# Side-chain replacements in a nanobody directed at an acyl carrier protein

The site on this acyl carrier protein, from an unclassified member of the Fulvivirgaceae, intersperses hydrophobic side chains with charged ones, mostly acidic. A binder must therefore cover nonpolar surface without leaving the neighbouring charges cut off from water and unpaired. All structures and binding outcomes described here come from computational prediction, not measurement.

Target sequence: MEIKESIRNYIKTELVNNKDHQALSDSDQLIESGVIDSLGIMKLIGFLEDNMSVQIDDMELVPENFSSIDAITSLVEKKIA

Starting nanobody: QVQLQESGGGLVQPGGSLRLSCSASGSLFSGNAMGWYRQALGKQRELVANIDDGGRTDYIDSVKGRFTISRDNAKNMVYLQMNSLKPEDTAVYFCNALPLYSYERISIRMYWGQGTQVTVSS

Folding the sequences together gives this model.
Amino acid sequence: MEIKESIRNYIKTELVNNKDHQALSDSDQLIESGVIDSLGIMKLIGFLEDNMSVQIDDMELVPENFSSIDAITSLVEKKIA
Amino acid sequence: QVQLQESGGGLVQPGGSLRLSCSASGSLFSGNAMGWYRQALGKQRELVANIDDGGRTDYIDSVKGRFTISRDNAKNMVYLQMNSLKPEDTAVYFCNALPLYSYERISIRMYWGQGTQVTVSS
């Protein structure tokens, strides 16, 4: 399963509330729109570390890296490469 | 300035119980998710349990049914009740907070306490 597809599926099934998750695009702003909150980011970090075999450093916890599915995917791809 | 401080760790036999506590500054606590992570010697830290400001909780599978996270918003405290402890639960346990905003701007930053040692050994 591709990295982006795995991240997208986790966000849509485990983190998004039951409203409007079907309309979520990969570029949608997850935090500003309220789709994902701080609990969601904590769960996402755990998912990424366990399933992608990466360690997210505290310095990488910035809005640029976590603002969208696209951004999160780019962060993981950089850490794997 | 200690913004997060854990207590309640110790040595316990398998099957035993411990209750961890974490005091937090109001600016880290109010409106934010709080959590417990643990790090065993020579391993990466791992999430254990999270709780949001409204009381929604989440746990890793290995602790479900044994650990309970709770919070007291009036006292800025978060707790981890650990029952039926096993040797694999041995680790340093860290309280953490993840505020997403600073001055109404998105500013993701994880804050950690100093950690409290939990040792489960016969």

Numbering is sequential along each chain and follows no antibody scheme. Every replacement is made in the template, the best nanobody so far, and judged against it.

## 1. Ser107Val and Ile108Tyr

Ser107Val with Ile108Tyr gives a predicted loss. In the template's CDR3, Ser107 only grazes target Pro63, while Ile108 lies against a hydrophobic patch formed by target Ile31, Leu61, Val62, Pro63 and Phe66. The variant cannot be placed reliably, perhaps because tyrosine is too large for this patch.

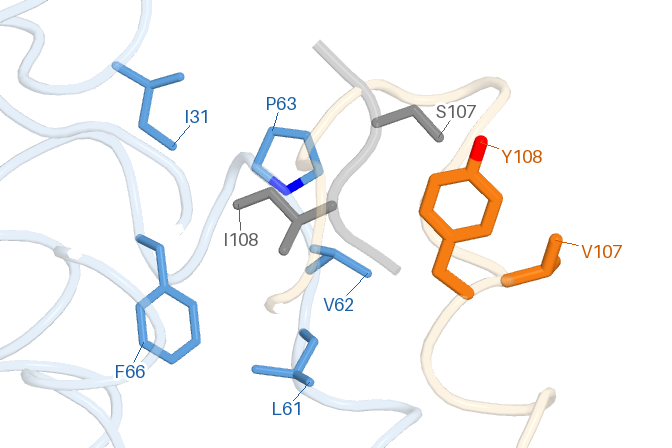
Ile108Tyr and Ser107Val laid onto the template's pose near target Leu61, Pro63 and Phe66, with old side chains gray, new ones orange and target residues blue. Each close-up shows one of several predicted models, with close polar atoms joined by dashes; the text counts only contacts that most of the models share.

## 2. Ile51Ala, Ser107Asp and Met110Arg

Ile51Ala, Ser107Asp and Met110Arg together raise predicted affinity. In CDR3, Met110 simply rests against target Leu61. Arg110 keeps that contact, lies along and forms a salt bridge with target Asp58, and hydrogen-bonds to the backbone of target Ile56. CDR2 position 51 stays marginal to target Leu39, and Asp107 has no lasting contact. Arginine is thus the likeliest contributor, though it is not isolated. All three replacements enter the template.

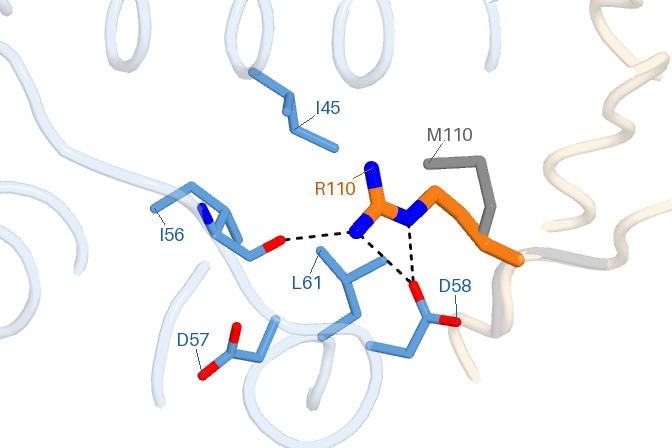
Met110Arg beside target Ile56, Asp58 and Leu61.

## 3. Ala33Leu and Leu100Gly

With Ala33Leu and Leu100Gly, the nanobody is much less likely to bind, by the model. CDR1 Ala33 sits against target Ser38, Leu39 and Met42, its backbone hydrogen-bonded to Ser38. CDR3 Leu100 covers target Ile31, Asp37, Ser38 and Ile41. No dependable complex emerges; leucine may crowd the first site while glycine empties the second.

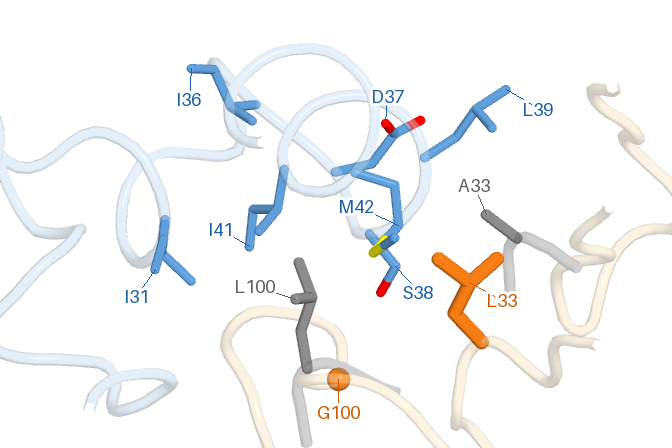
Leu100Gly and Ala33Leu among target Ile31, Ser38, Leu39, Ile41 and Met42.

## 4. Ala33Leu, Gly35Phe and Tyr101Lys

A large predicted loss follows Ala33Leu, Gly35Phe and Tyr101Lys. The small CDR1 residues face target Met42, Ala33 closely and Gly35 marginally, and CDR3 Tyr101 hydrogen-bonds to the backbone of target Ile31. The variant's position is uncertain. Added bulk in CDR1 could hold the proteins apart, but removing the tyrosine may also count.

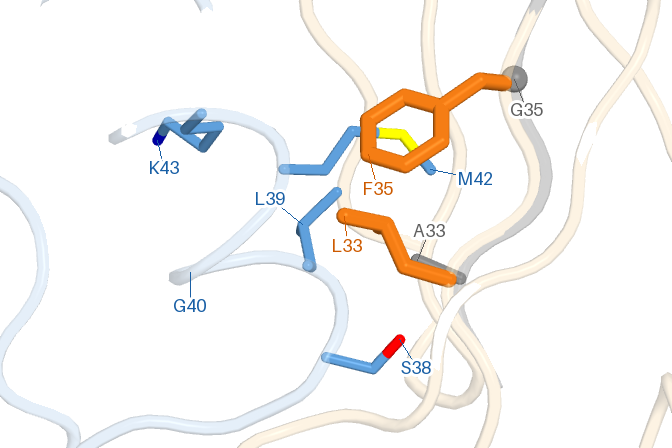
Ala33Leu and Gly35Phe overlaid on the template's pose near target Ser38, Leu39 and Met42.

## 5. Tyr101Ala and Tyr103Thr

Predicted affinity is lower with Tyr101Ala and Tyr103Thr. Alanine at 101 loses the hydrogen bond to the backbone of target Ile31 and makes nothing in its place. CDR3 position 103 has no persistent contact before or after, which points to Tyr101, although an effect on loop shape remains possible.

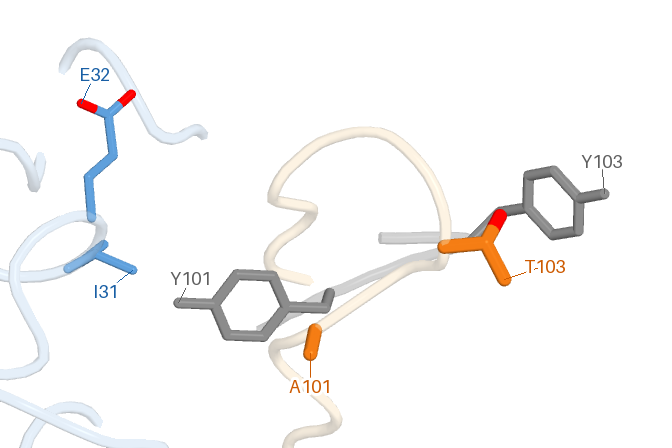
Tyr101Ala and Tyr103Thr with target Ile31 and Glu32.

## 6. Leu100Thr and Arg110Lys

Leu100Thr and Arg110Lys produce a large predicted loss, with no well-defined binding arrangement. Threonine offers less nonpolar surface than leucine to target Ile31 and Ile41. Lysine retains the positive charge but lacks the broad guanidinium group, so it may struggle to engage both target Asp58 and the Ile56 backbone.

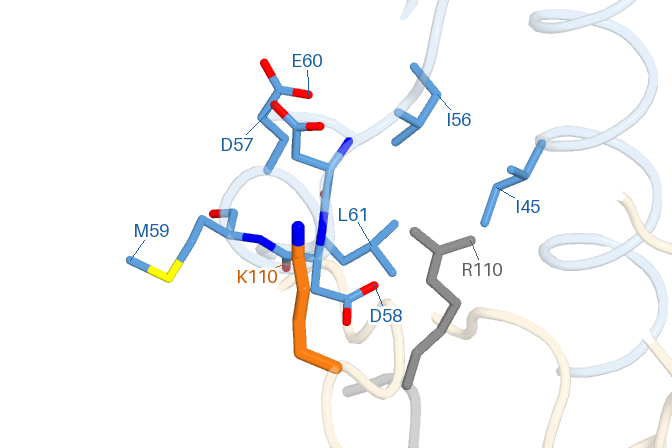
Arg110Lys superposed on the template's pose near target Ile56, Asp58 and Leu61.

## 7. Asn50Asp and Ile108Glu

The model makes binding far less likely with Asn50Asp and Ile108Glu. In the template, CDR2 Asn50 contacts target Leu39 and Met42, and Ile108 contacts target Ile31 and Leu61. The variant has no reliable placement. Both replacements would bring a carboxylate against nonpolar surface on an already acidic protein, a plausible penalty.

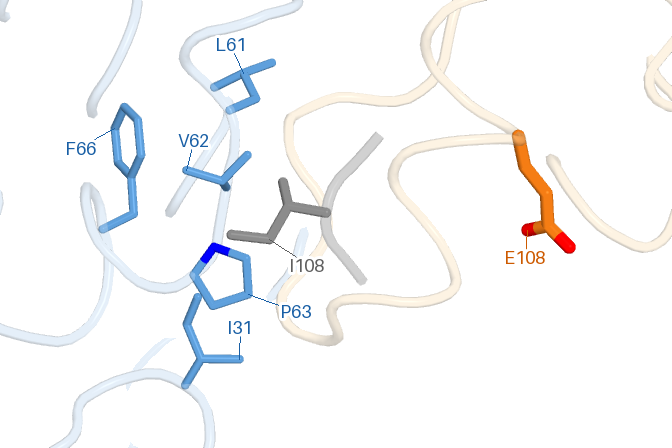
Ile108Glu laid onto the template's pose near target Ile31, Leu61 and Phe66.

## 8. Ala33Val, Ala51Ile and Arg110Met

Ala33Val, Ala51Ile and Arg110Met lower predicted affinity sharply, leaving the complex unresolved. The last two restore starting residues, and methionine cannot reproduce arginine's bonds to target Asp58 and Ile56. Valine also introduces a branched side chain where Ala33 closely approaches target Ser38, Leu39 and Met42, so the reversions alone cannot be blamed.

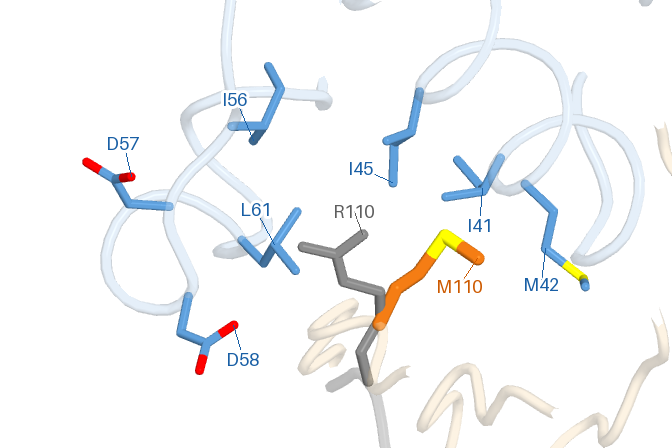
Arg110Met with target Ile45, Ile56, Asp58 and Leu61.

## 9. Asn50Leu and Leu100Glu

For Asn50Leu with Leu100Glu, the predicted loss is large and the docking uncertain. Leucine might in principle suit target Leu39 and Met42, which Asn50 touches. Glutamate at 100, however, would put a negative charge beside target Asp37 and against Ile31 and Ile41, making it the more evident mismatch.

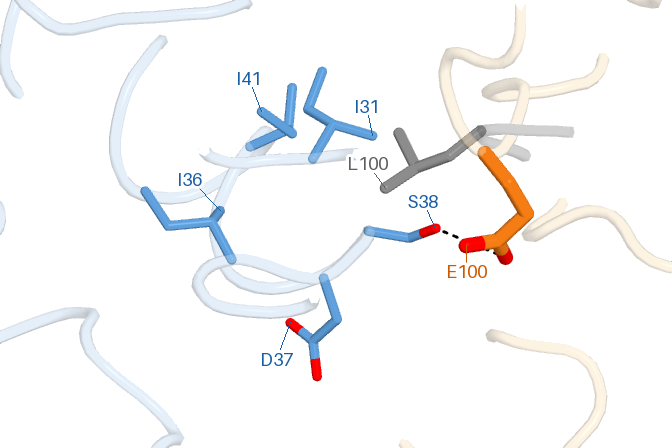
Leu100Glu near target Ile31, Asp37, Ser38 and Ile41.

## 10. Tyr101Arg and Ile108Leu

Tyr101Arg and Ile108Leu make the nanobody less likely to bind, by the model. Leu108 keeps isoleucine's contacts with target Ile31 and Leu61 and also reaches Ile41, Val62, Pro63 and Phe66. However, Arg101 loses the hydrogen bond to the target Ile31 backbone, and binder Leu100 parts from target Ile41. These losses may outweigh the wider coverage.

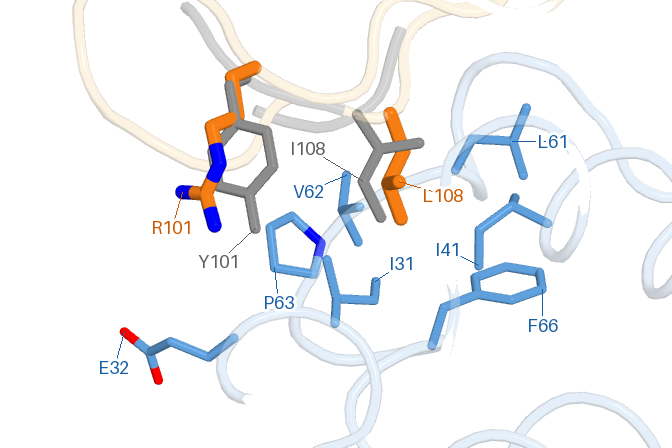
Ile108Leu and Tyr101Arg with target Ile31, Ile41, Leu61, Pro63 and Phe66.

## 11. Asp52Ile and Arg56Lys

Predicted affinity is much lower after Asp52Ile and Arg56Lys. Both original CDR2 residues contact target Leu39; Arg56 forms a salt bridge with target Asp37, while Asp52 lies near that same negative charge. No trustworthy complex is obtained despite the removal of this apparent repulsion. Lysine may bridge less well, or Asp52 may help organize the loop.

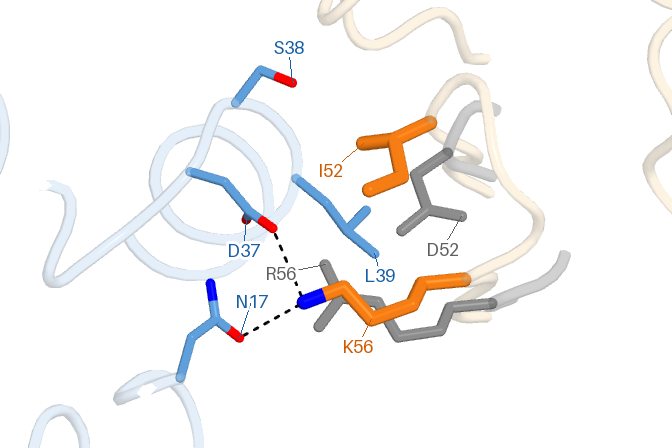
Arg56Lys and Asp52Ile near target Asp37, Ser38 and Leu39.

## 12. Gly35Phe, Ile106Leu and Arg110Lys

Gly35Phe, Ile106Leu and Arg110Lys bring a large predicted loss and an ill-defined interface. Leucine reshapes the CDR3 side chain that meets target Ile31, Glu32 and Pro63. Phenylalanine again adds bulk near target Met42, and lysine again replaces the arginine paired with target Asp58. Their separate effects cannot be distinguished.

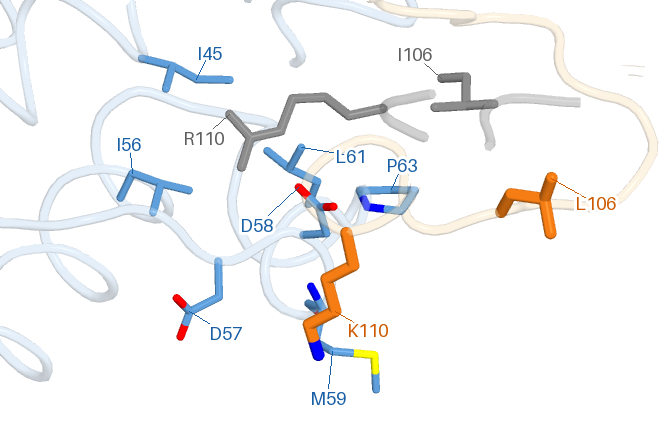
Arg110Lys and Ile106Leu overlaid on the template's pose near target Ile56, Asp58, Leu61 and Pro63.

## 13. Ala33Pro and Ile108Tyr

By the model, Ala33Pro with Ile108Tyr is far less likely to bind. The variant finds no convincing position. Proline has no backbone NH and restricts the chain, which could disturb the hydrogen bond from Ala33 to target Ser38. Tyrosine may also overfill the space beside target Ile31 and Leu61.

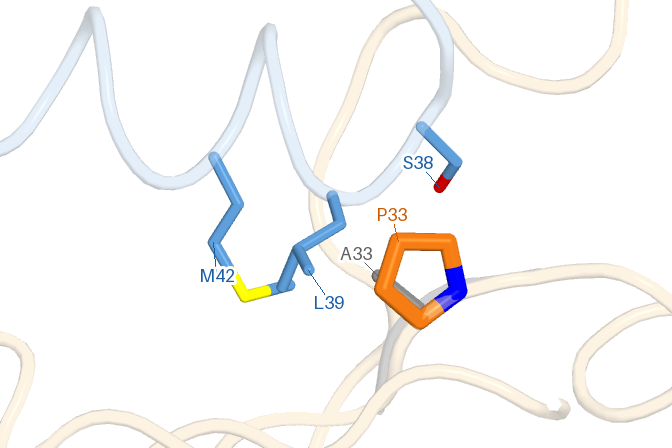
Ala33Pro superposed on the template's pose near target Ser38, Leu39 and Met42.

## 14. Gly31Asp and Ser102Arg

Gly31Asp and Ser102Arg yield a predicted gain. Neither original residue holds a steady contact, and neither does the new Arg102 in CDR3. In CDR1, Asp31 now lies against target Asp37 and hydrogen-bonds to the backbone of target Ser38. That bond may compensate for the neighbouring like charges, while arginine could help through general attraction to the acidic target. Both are carried forward.

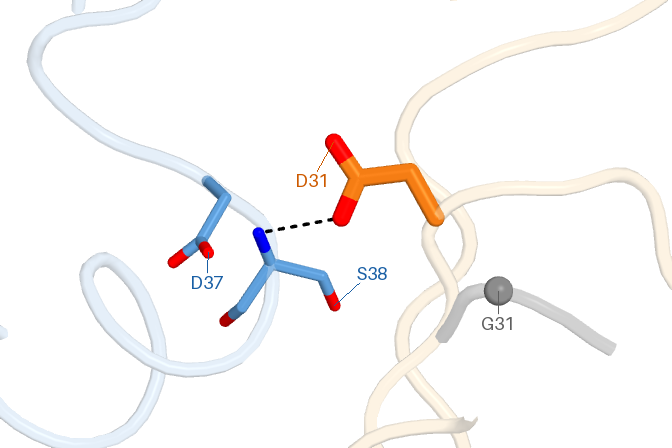
Gly31Asp beside target Asp37 and Ser38.

## 15. Asp58Ala and Arg110Tyr

The predicted loss from Asp58Ala and Arg110Tyr is large. The binder's Asp58, in CDR2, lies against target Lys43, and Arg110 pairs with the target's own Asp58. Each replacement removes a charge that faces its opposite, which may explain why the model cannot settle on a complex.

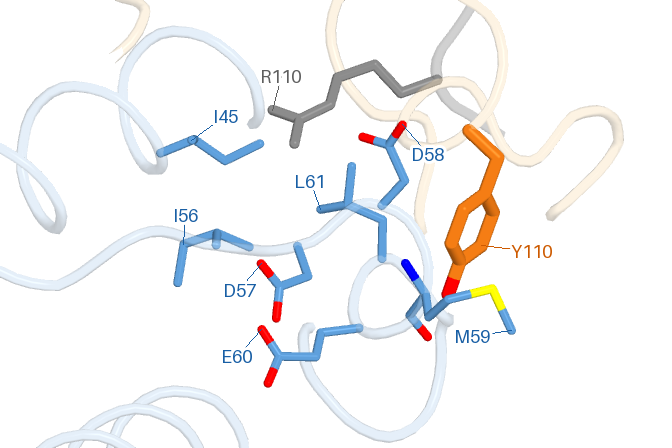
Arg110Tyr laid onto the template's pose near target Ile56, Asp58 and Leu61.

## 16. Ala51Pro and Asp52Thr

Ala51Pro and Asp52Thr leave predicted affinity far lower and the binding mode uncertain. Ala51 only skims target Leu39, whereas Asp52 rests against it near target Asp37. These contacts explain little; proline may distort CDR2, or the aspartate may have a structural role.

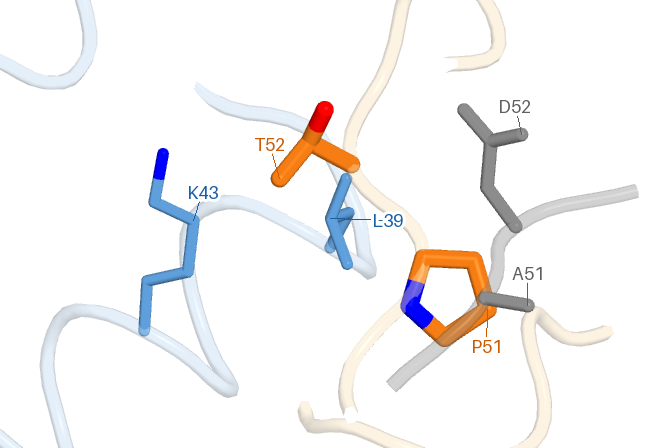
Asp52Thr and Ala51Pro overlaid on the template's pose near target Leu39 and Lys43.

## 17. Asp31Gly and Ile108Leu

Combining Asp31Gly with Ile108Leu gives a large predicted loss. Ile108 meets target Leu61 and Pro63 in this template; leucine adds target Ile31, Val62 and Phe66, and binder Leu100 and Tyr101 also gain contact with Ile31. Yet Gly31 gives up target Asp37 and the hydrogen bond to Ser38, and binder Asp58 leaves target Lys43. The polar contacts appear to matter more, although leucine may itself be unfavorable.

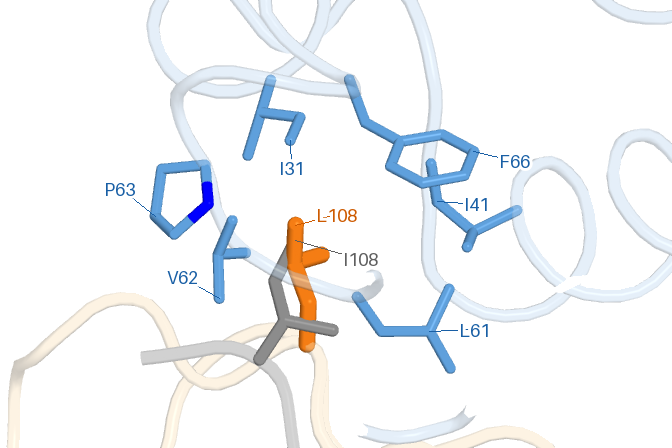
Ile108Leu among target Ile31, Leu61, Val62, Pro63 and Phe66.

## 18. Ala33Pro and Ile108Tyr

Ala33Pro and Ile108Tyr, now applied to the template containing Asp31 and Arg102, again lower predicted affinity greatly. No reliable complex forms. As in trial 13, proline may disrupt the backbone bond to target Ser38, and tyrosine may fit poorly against target Leu61 and Pro63.

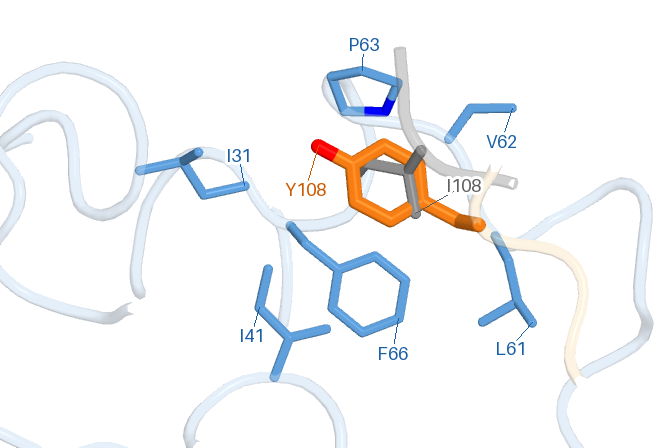
Ile108Tyr with target Ile31, Leu61, Pro63 and Phe66.

## 19. Pro99Val and Ile106Val

Pro99Val and Ile106Val give a large predicted gain. CDR3 position 99 has no lasting target contact either way, and the smaller Val106 retains target Ile31, Glu32 and Pro63. The differences lie elsewhere: binder Asp31 and the Asn32 backbone gain hydrogen bonds to target Ser38, and framework Gln44 gains one to the target Glu49 backbone.

Meanwhile, the binder's Leu98 loses a backbone bond to Ser38, Asn50 leaves target Met42, and Arg110 no longer lies closely along target Asp58, though their salt bridge survives. Removing proline or trimming isoleucine may let the nanobody seat differently. Both replacements are kept.

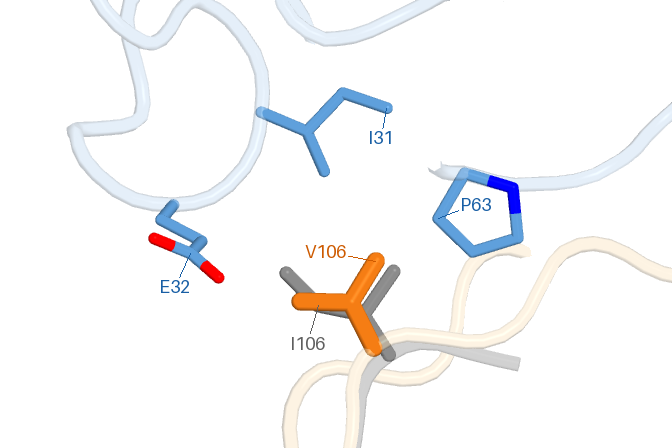
Ile106Val beside target Ile31, Glu32 and Pro63.

## What the predictions favor at this site

The best design overall comes from trial 19. It carries Gly31Asp, Ile51Ala, Pro99Val, Ser102Arg, Ile106Val, Ser107Asp and Met110Arg, and has a confidently modelled interface and much higher predicted affinity than the starting nanobody.

Final nanobody: QVQLQESGGGLVQPGGSLRLSCSASGSLFSDNAMGWYRQALGKQRELVANADDGGRTDYIDSVKGRFTISRDNAKNMVYLQMNSLKPEDTAVYFCNALVLYRYERVDIRRYWGQGTQVTVSS

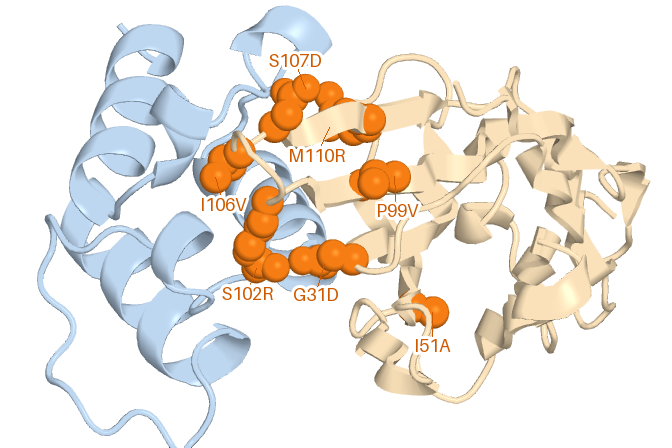
The whole final complex, with the target pale blue, the binder pale orange and side chains that differ from the start shown as orange spheres.

The predictions favor aliphatic side chains over the target's hydrophobic surface: binder Leu98 against Ile41 and Met42, Leu100 against Ile31 and Ile41, Val106 against Ile31 and Pro63, and Ile108 against Ile41, Leu61, Pro63 and Phe66. Binder position 33 appears to need a small residue, whose backbone joins Asp31 and Asn32 in hydrogen-bonding to target Ser38.

Around this core, the model favors complementary charges: binder Arg110 with target Asp58, Arg56 with Asp37, Asp58 with Lys43, and framework Arg45 with Glu49. In the final complex, binder Arg102 also bonds to the backbone of target Ile31 and Ile36, while framework Trp112 bonds to target Asp58.

Because replacements come in groups, the cautions are inferences. The predictions argue against bulk at binder positions 33 and 35, proline at 33 or 51, small or polar residues at 100, tyrosine or glutamate at 108, lysine in place of Arg56 or Arg110, and removal of Tyr101. Neither wider hydrophobic coverage nor the removal of a nearby like charge is enough to ensure a predicted gain.